Mutating a nanobody against the transcriptional regulatory protein ZraR

The target is the transcriptional regulatory protein ZraR from Labilithrix luteola, or possibly one domain of it. The site spans a short strand and the helices and loops around it, mixing hydrophobic and charged side chains.

Target sequence: MAPVVCVIDDDASVRDSLVRLLGSAGFAAEAFSTAESFLTAEVRWRAVCLVVDLMMPSMTGPQLQDVLAAEGAGLPLIFISGQPREEIREGVMRAGAVAYLAKPLVADELLEIVAYIVGGLGADR

Starting nanobody: QVQLQESGGGLVQPGGSLRLSCAASGRTSSYRNMGWFRQAPGKGREFVASITGFNNFTDYTDSVKGRFTISRDNAKNTMYLQMNNLKPEDTATYYCARSRRLGAVTSPSDYDHWGQGTQVTVSS

The two are predicted to dock like this:
């Protein structure tokens, strides 16, 4: 199955920018406006990592992290936030998030992490 | 294959300092989480500190907070543990380890590569 990077953010301009950024680096990407729409999508089962907005209506990024952990998924999560808060960062990082990045994103920083995750699937398993 | 080698252990008086190093070689990746564990005689391996591969998020067991500092130099594939204000209860064999997982973890079972250990003895 072809790997896909899934992006979850309620801001349409952020979703569009991230899909373009990932695509420019050669990564397949699919974006979702809510955590719930990701959880019910068939493409979810091809996801190799998530780029997840911290604060979203209804189900937040940390709540999605809890749902995925309860399902036993080992899906790498990268959180993004426009209003970084250290106590929330500590919580999601201790719960196993790969990274916590402030908006506006530094493109090379995100791409480095995604490239490692995608490349590591073939080399490090 | 990854190989980890600790150095910097020794005998020190209470209140003293040591700096441990963990050099990684082989099929290394600077993006893997690394940790320090310690084992006193007759006990299991106890988590001391960890540092993530991305963002350098650090975590510590309560008994060493404020006294120990974990860091890494990715250009040298080396992780460090600066240990200040050492106490007799810090006496143990210290092991560095690399996590199989990308996120922060504190359980020994989440680490898949281990060094040989270096002895730290704090004694008057």
């Amino acid at each position: 199955m072809a790997p896909v990077v899934c992006v979850i953010d309620d801001d349409a301009s952020v979703r569009d920018s991230l899909v373009r950024l990932l695509g420019s680096a050669g990564f397949a990407a699919e974006a979702f406006s809510t955590a719930e729409s990701f959880l019910t999508a068939e493409v979810r089962w091809r996801a190799v990592c998530l780029v997840v907005d911290l604060m979203m209506p209804s189900m937040t990024g940390p709540q999605l992290q809890d749902v995925l952990a309860a399902e036993g998924a080992g899906l790498p999560l990268i959180f993004i936030s426009g209003q970084p808060r250290e106590e929330i960062r500590e919580g999601v990082m201790r719960a196993g998030a790969v990274a916590y990045l402030a908006k506006p994103l530094v493109a090379d920083e995100l791409l480095e992490i995604v490239a490692y995750i995608v490349g590591g699937l073939g080399a490090d398993r | 294959q990854v190989q980890l080698q600790e150095s910097g252990g020794g005998l020190v008086q209470p209140g003293g300092s040591l700096r441990l190093s963990c050099a990684a070689s082989g099929r290394t990746s600077s993006y893997r989480n690394m940790g320090w564990f310690r084992q006193a005689p007759g006990k299991g391996r106890e988590f001391v500190a960890s540092i993530t591969g991305f963002n350098n998020f650090t975590d510590y067991t309560d008994s060493v907070k404020g006294r120990f500092t974990i860091s890494r130099d990715n250009a040298k594939n080396t992780m460090y543990l600066q240990m200040n204000n050492l106490k007799p209860e810090d006496t143990a064999t210290y092991y560095c380890a690399r996590s199989r997982r990308l996120g922060a973890v504190t359980s020994p079972s989440d680490y898949d590569h281990w060094g040989q250990g270096t002895q730290v003895t704090v004694s008057s």

All structures and binding effects described here are computed, not measured. Residues are numbered sequentially along each chain, without an antibody numbering scheme.

At the start, the nanobody's CDR1 loop lies by target Glu112 and Tyr116. CDR2 reaches the target's strand and the helix bearing Met93 and Arg94, while CDR3 sets Leu102 against a hydrophobic patch. Every mutation is in the nanobody, and each variant is built from, and compared with, the best design so far.

With Arg32Gln in CDR1, predicted affinity rises. The arginine makes a hydrogen bond to target Tyr116 and a salt bridge to target Asp124, whereas glutamine only grazes Tyr116. Binder Ser29 and Phe57 also lose some packing, so the contacts do not explain the gain. The mutation is carried forward.

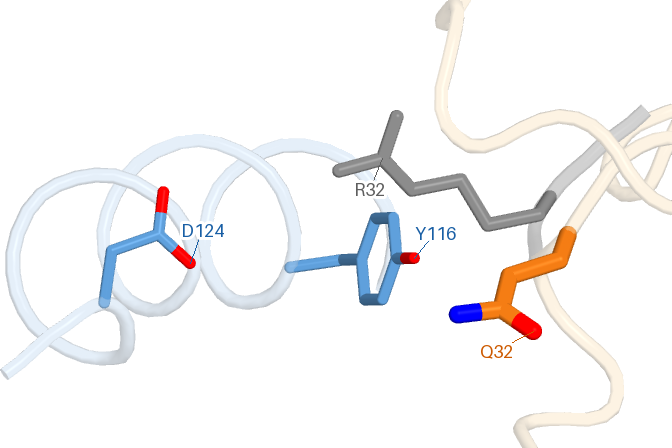
Arg32Gln near target Tyr116 and Asp124, with the old side chain gray, the new one orange and target residues blue. Throughout, dashed lines are the polar contacts of just the one model drawn; a bond that most other predictions lack is treated as absent in the text.

Tyr31Arg and Asn56Asp together are predicted to be helpful. At position 31, a hydrogen bond to target Glu112 becomes a salt bridge, and packing against target Tyr116 persists. Position 56, in CDR2, only brushes target Arg89 before and after. Both new charges complement their target neighbours, but this variant cannot separate their effects. Both are kept.

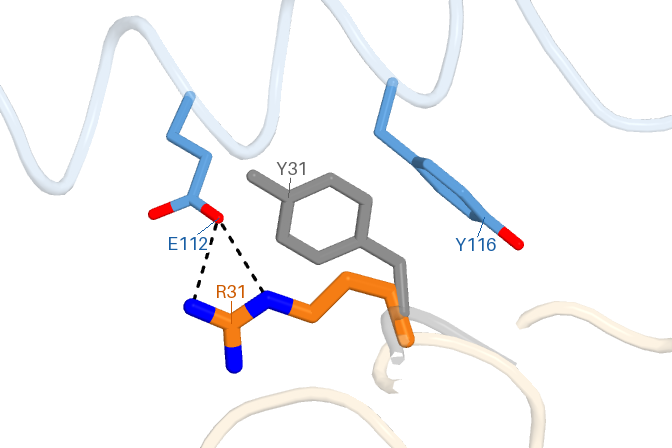
Tyr31Arg beside target Glu112 and Tyr116.

Asn55Ser, in CDR2, outperforms the best design so far in silico. Both residues rest on target Ala99, hydrogen-bond to the backbone of target Tyr100, and bond to target Arg89 through their own backbone. The unchanged contacts leave the reason open, though the smaller serine may fit more easily against the strand. Ser55 is retained.

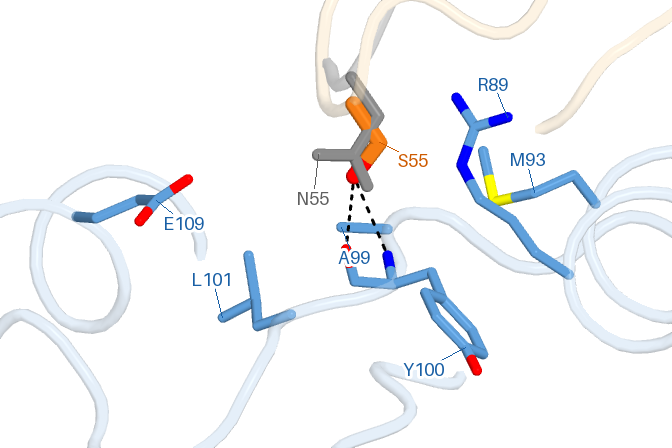
Asn55Ser with target Arg89, Ala99 and Tyr100.

Phe57Met, in CDR2, makes predicted affinity fall sharply. Methionine touches the same target residues as phenylalanine: Glu90, Met93 and Arg94. A broad, rigid ring probably covers this helix face better than a flexible chain does. Phe57 stays.

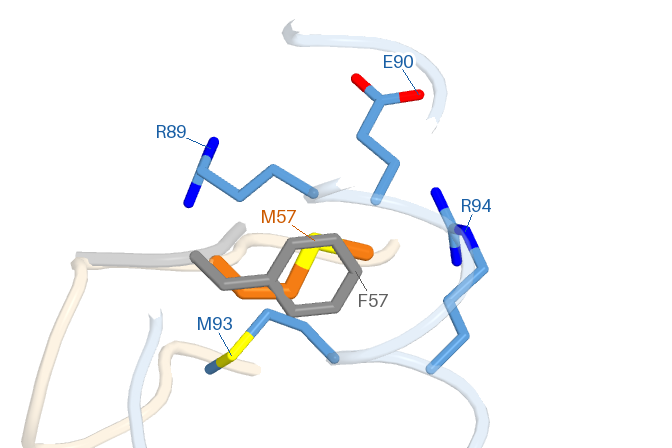
Phe57Met against target Glu90, Met93 and Arg94.

The predicted effect of Ser55Thr is negative. Threonine keeps the contacts with target Arg89 and Ala99 but loses the hydrogen bond to the Tyr100 backbone, perhaps because its extra methyl group turns the hydroxyl away. Elsewhere, binder Asp59 gains packing against target Arg94, while binder Lys65 brings a like charge near that arginine. Serine is kept.

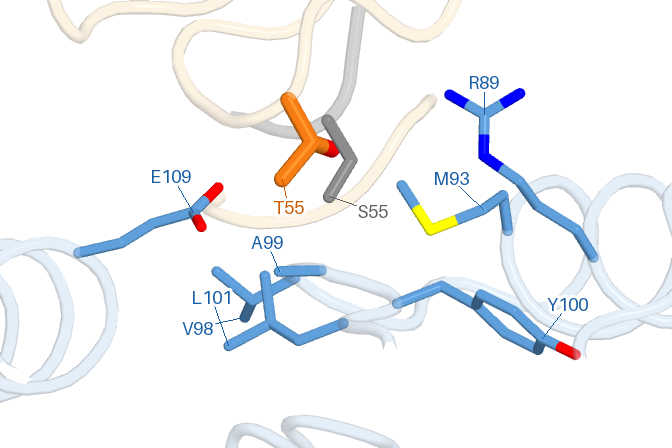
Ser55Thr near target Arg89, Ala99 and Tyr100.

Combining Gln32Glu with Phe57Val is predicted to be very harmful. Position 32 remains at the fringe of target Tyr116. Valine at 57 reaches target Met93 but gives up the ring's packing against Glu90 and Arg94, and new contacts from binder Phe54 and Thr58 do not compensate. The lost ring is the likelier cause, given the methionine result, although Glu32 may contribute. Neither is kept.

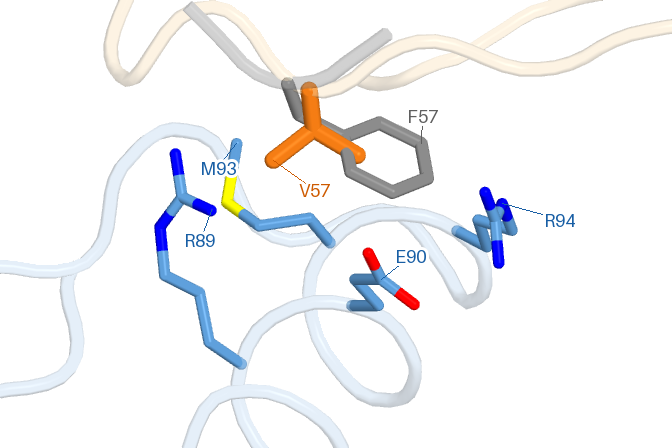
Phe57Val beside target Glu90, Met93 and Arg94.

Ser55Asp underperforms in silico. Aspartate adds a salt bridge to target Arg89 and packing against target Met93, yet loses the hydrogen bond to the target's Tyr100 backbone. That bond appears to be worth more here than an added charge pair, and the variant is dropped.

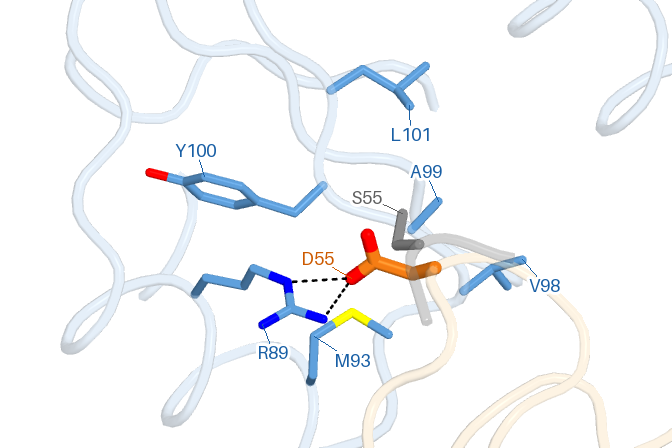
Ser55Asp among target Arg89, Met93, Ala99 and Tyr100.

When Ser55His is paired with Arg100Glu in CDR3, predicted affinity falls steeply. Histidine still lies on target Ala99 but loses the hydrogen bonds to target Arg89 and Tyr100. The binder's Arg100 only skims target Ala123 and Asp124, and glutamate there puts a negative charge near Asp124. Either change could hurt, and both are discarded.

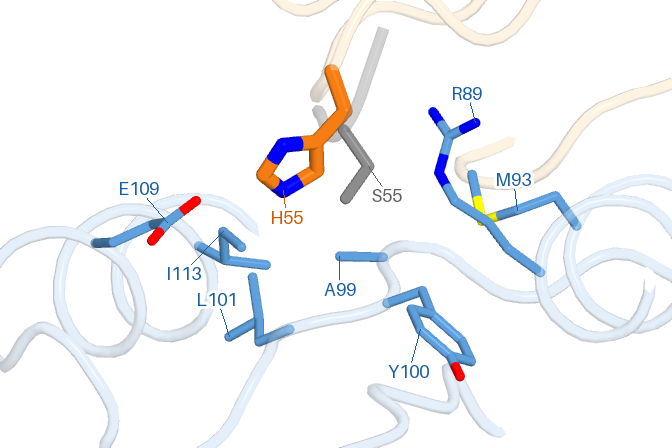
Ser55His with target Arg89, Ala99 and Tyr100.

Ser29Arg with Arg100Tyr leaves predicted affinity about the same. In CDR1, Arg29 turns a marginal contact with target Tyr116 into packing and a hydrogen bond to its backbone, while the new tyrosine finds no stable partner. The effects may both be small or may cancel. The pair is not adopted.

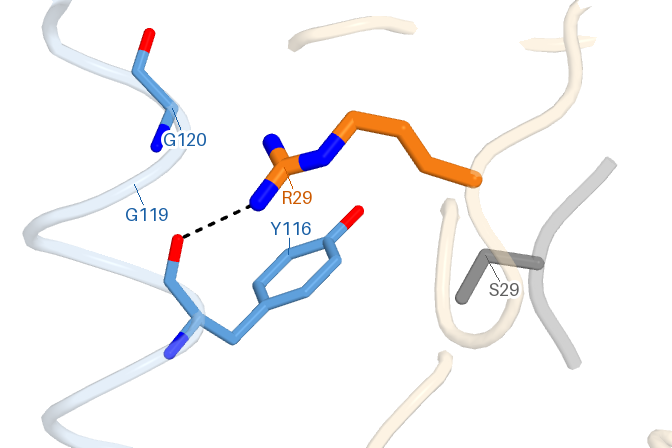
Ser29Arg near target Tyr116, Gly119 and Gly120.

For Ser55Tyr, the predicted effect is strongly negative. Tyrosine spreads over target Ala99, Leu101, Glu109 and Ile113 and hydrogen-bonds to Glu109, but the bonds to target Arg89 and Tyr100 vanish. Its bulk plausibly pushes the loop off the strand, a cost that wider contact does not repay. Ser55 remains.

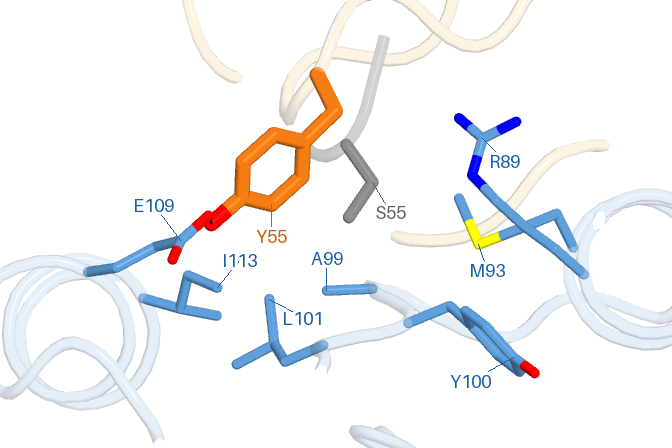
Ser55Tyr among target Ala99, Leu101, Glu109 and Ile113.

Asp56Gly is predicted to be harmless. Like aspartate, glycine has little contact with target Arg89, suggesting that the negative charge is dispensable. Target Val98 meanwhile exchanges contact with binder Leu102 for contact with Phe54. With no gain, Asp56 stays.

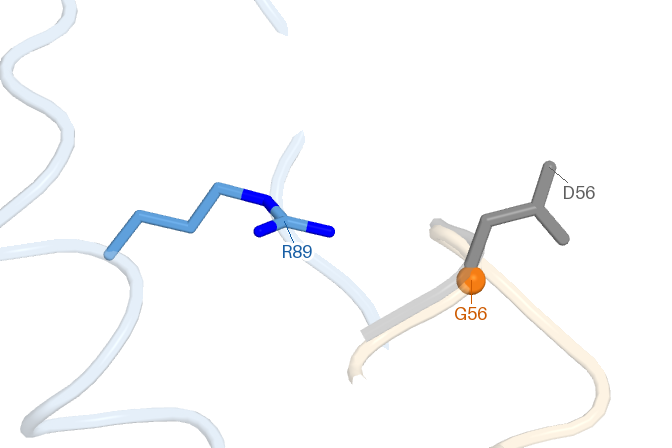
Asp56Gly beside target Arg89.

Predicted affinity falls with Leu102His in CDR3. Leucine nestles among target Pro76, Val98, Tyr116 and Ile117, and histidine keeps these contacts except for Tyr116. A flat, polar ring probably suits this hydrophobic patch less well than a branched hydrocarbon. Binder Arg27 also comes near the like charge of target Arg125. Leucine is retained.

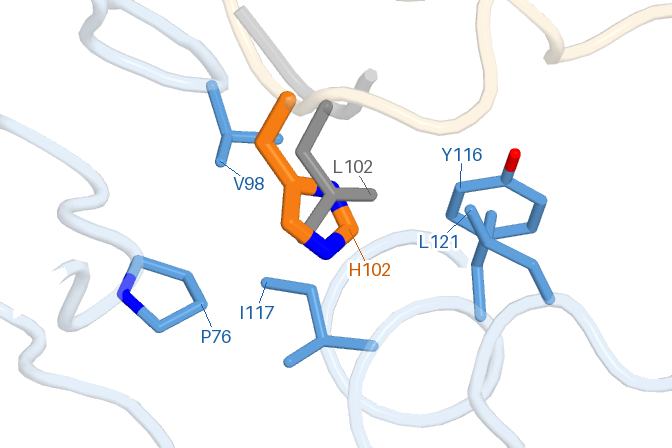
Leu102His with target Pro76, Val98, Tyr116 and Ile117.

Arg100Asn has a neutral predicted effect. The arginine's faint contacts with target Ala123 and Asp124 give way to no lasting contact, so this binder side chain seems to contribute little. The best design so far is unchanged.

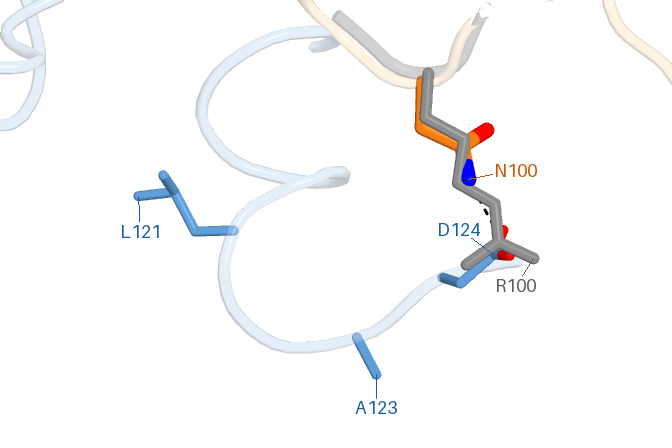
Arg100Asn near target Ala123 and Asp124.

The reversion Arg31Tyr performs about equally in silico. The salt bridge with target Glu112 returns to a hydrogen bond plus packing, and contact with target Tyr116 holds. The earlier paired gain may therefore owe more to replacing Asn56 than to adding the salt bridge, although position 55 has changed since then. Arg31 stays.

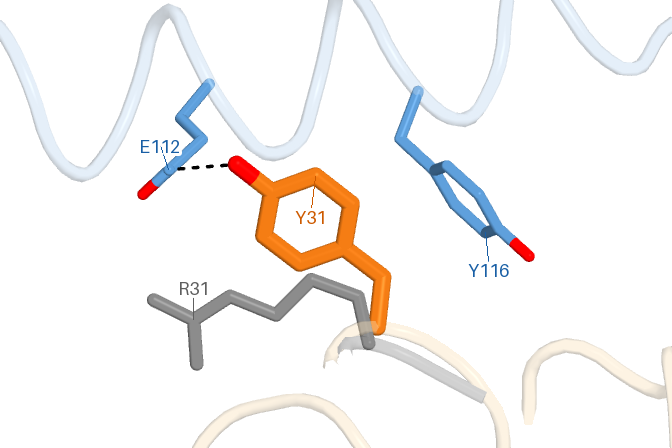
Arg31Tyr against target Glu112 and Tyr116.

With Asp56Ala, predicted affinity holds steady. Alanine also hardly meets target Arg89, again suggesting that position 56 needs no charge. New contacts from binder Phe54 to target Val98 and from binder Arg100 to target Arg125 bring no net benefit, and the variant is set aside.

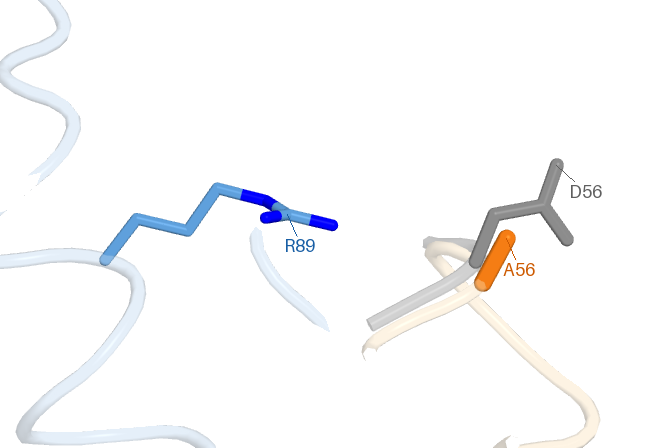
Asp56Ala next to target Arg89.

Arg31Gln is predicted to be harmless. Glutamine replaces the salt bridge with a hydrogen bond to target Glu112 and lies against both Glu112 and Tyr116. A fairly long side chain with a polar end appears sufficient, charged or not. The mutation is not carried forward.

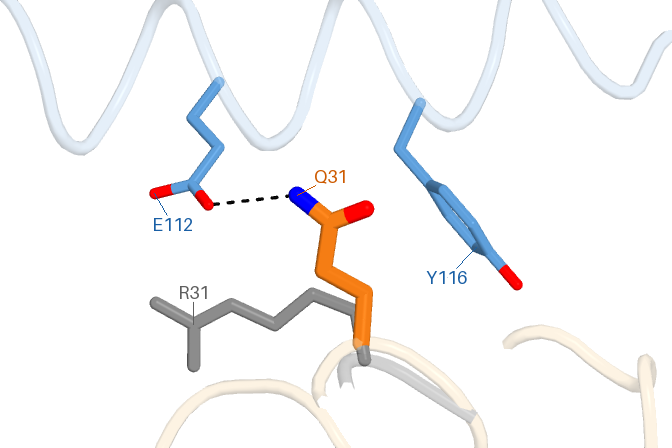
Arg31Gln beside target Glu112 and Tyr116.

Thr52Met and Phe57Asp, both in CDR2, together underperform by a wide margin in silico. Beforehand, Thr52 just grazes target Met93 while Phe57 covers target Glu90, Met93 and Arg94. The variant cannot be placed reliably on the target, so its contacts are unknown. Losing the ring fits the other results at position 57, but the larger residue at 52 could also interfere. Both are rejected.

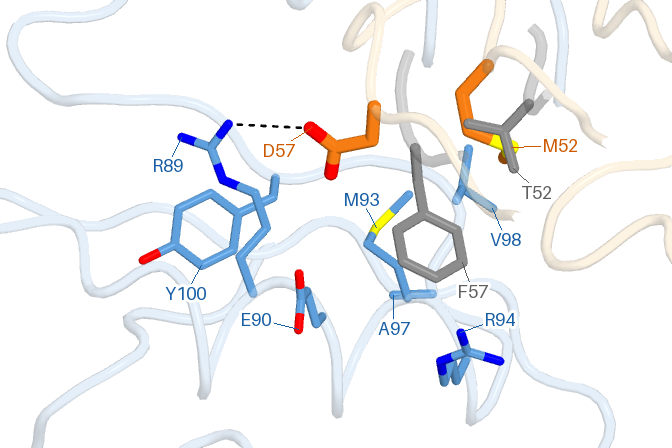
Phe57Asp and Thr52Met with target Glu90, Met93 and Arg94.

The best design overall carries Tyr31Arg, Arg32Gln, Asn55Ser and Asn56Asp. It far outperforms the starting nanobody in silico, and its interface is modelled with confidence.

Final sequence: QVQLQESGGGLVQPGGSLRLSCAASGRTSSRQNMGWFRQAPGKGREFVASITGFSDFTDYTDSVKGRFTISRDNAKNTMYLQMNNLKPEDTATYYCARSRRLGAVTSPSDYDHWGQGTQVTVSS

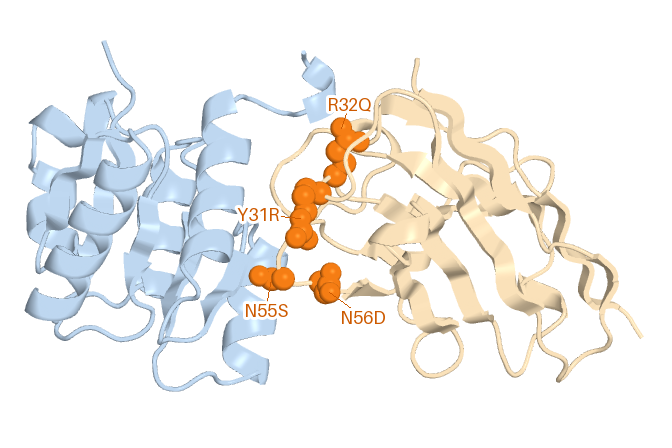
The whole final complex, with the target pale blue, the nanobody pale orange and side chains that differ from the start as orange spheres.

Against this target, the predictions favor hydrophobic anchors around a small polar residue. Binder Phe57 supplies an aromatic ring over target Glu90, Met93 and Arg94, and binder Leu102 supplies an aliphatic side chain for target Pro76, Val98, Tyr116 and Ile117. At position 55, serine does best, combining small size with a hydrogen bond to the target's Tyr100 backbone. Binder Phe54, against target Glu112, Ile113 and Tyr116, and binder Asp59, paired with target Arg94, also belong to the modelled interface, though neither is tested by mutation.

The edges allow more freedom. Binder position 31 accepts arginine, tyrosine or glutamine, position 32 prefers glutamine to arginine, position 56 tolerates aspartate, glycine or alanine, and position 100 does not need arginine. The predictions argue against removing the ring at 57, putting a polar ring at 102, or giving 55 a branched, acidic or bulky side chain, even one that adds contacts.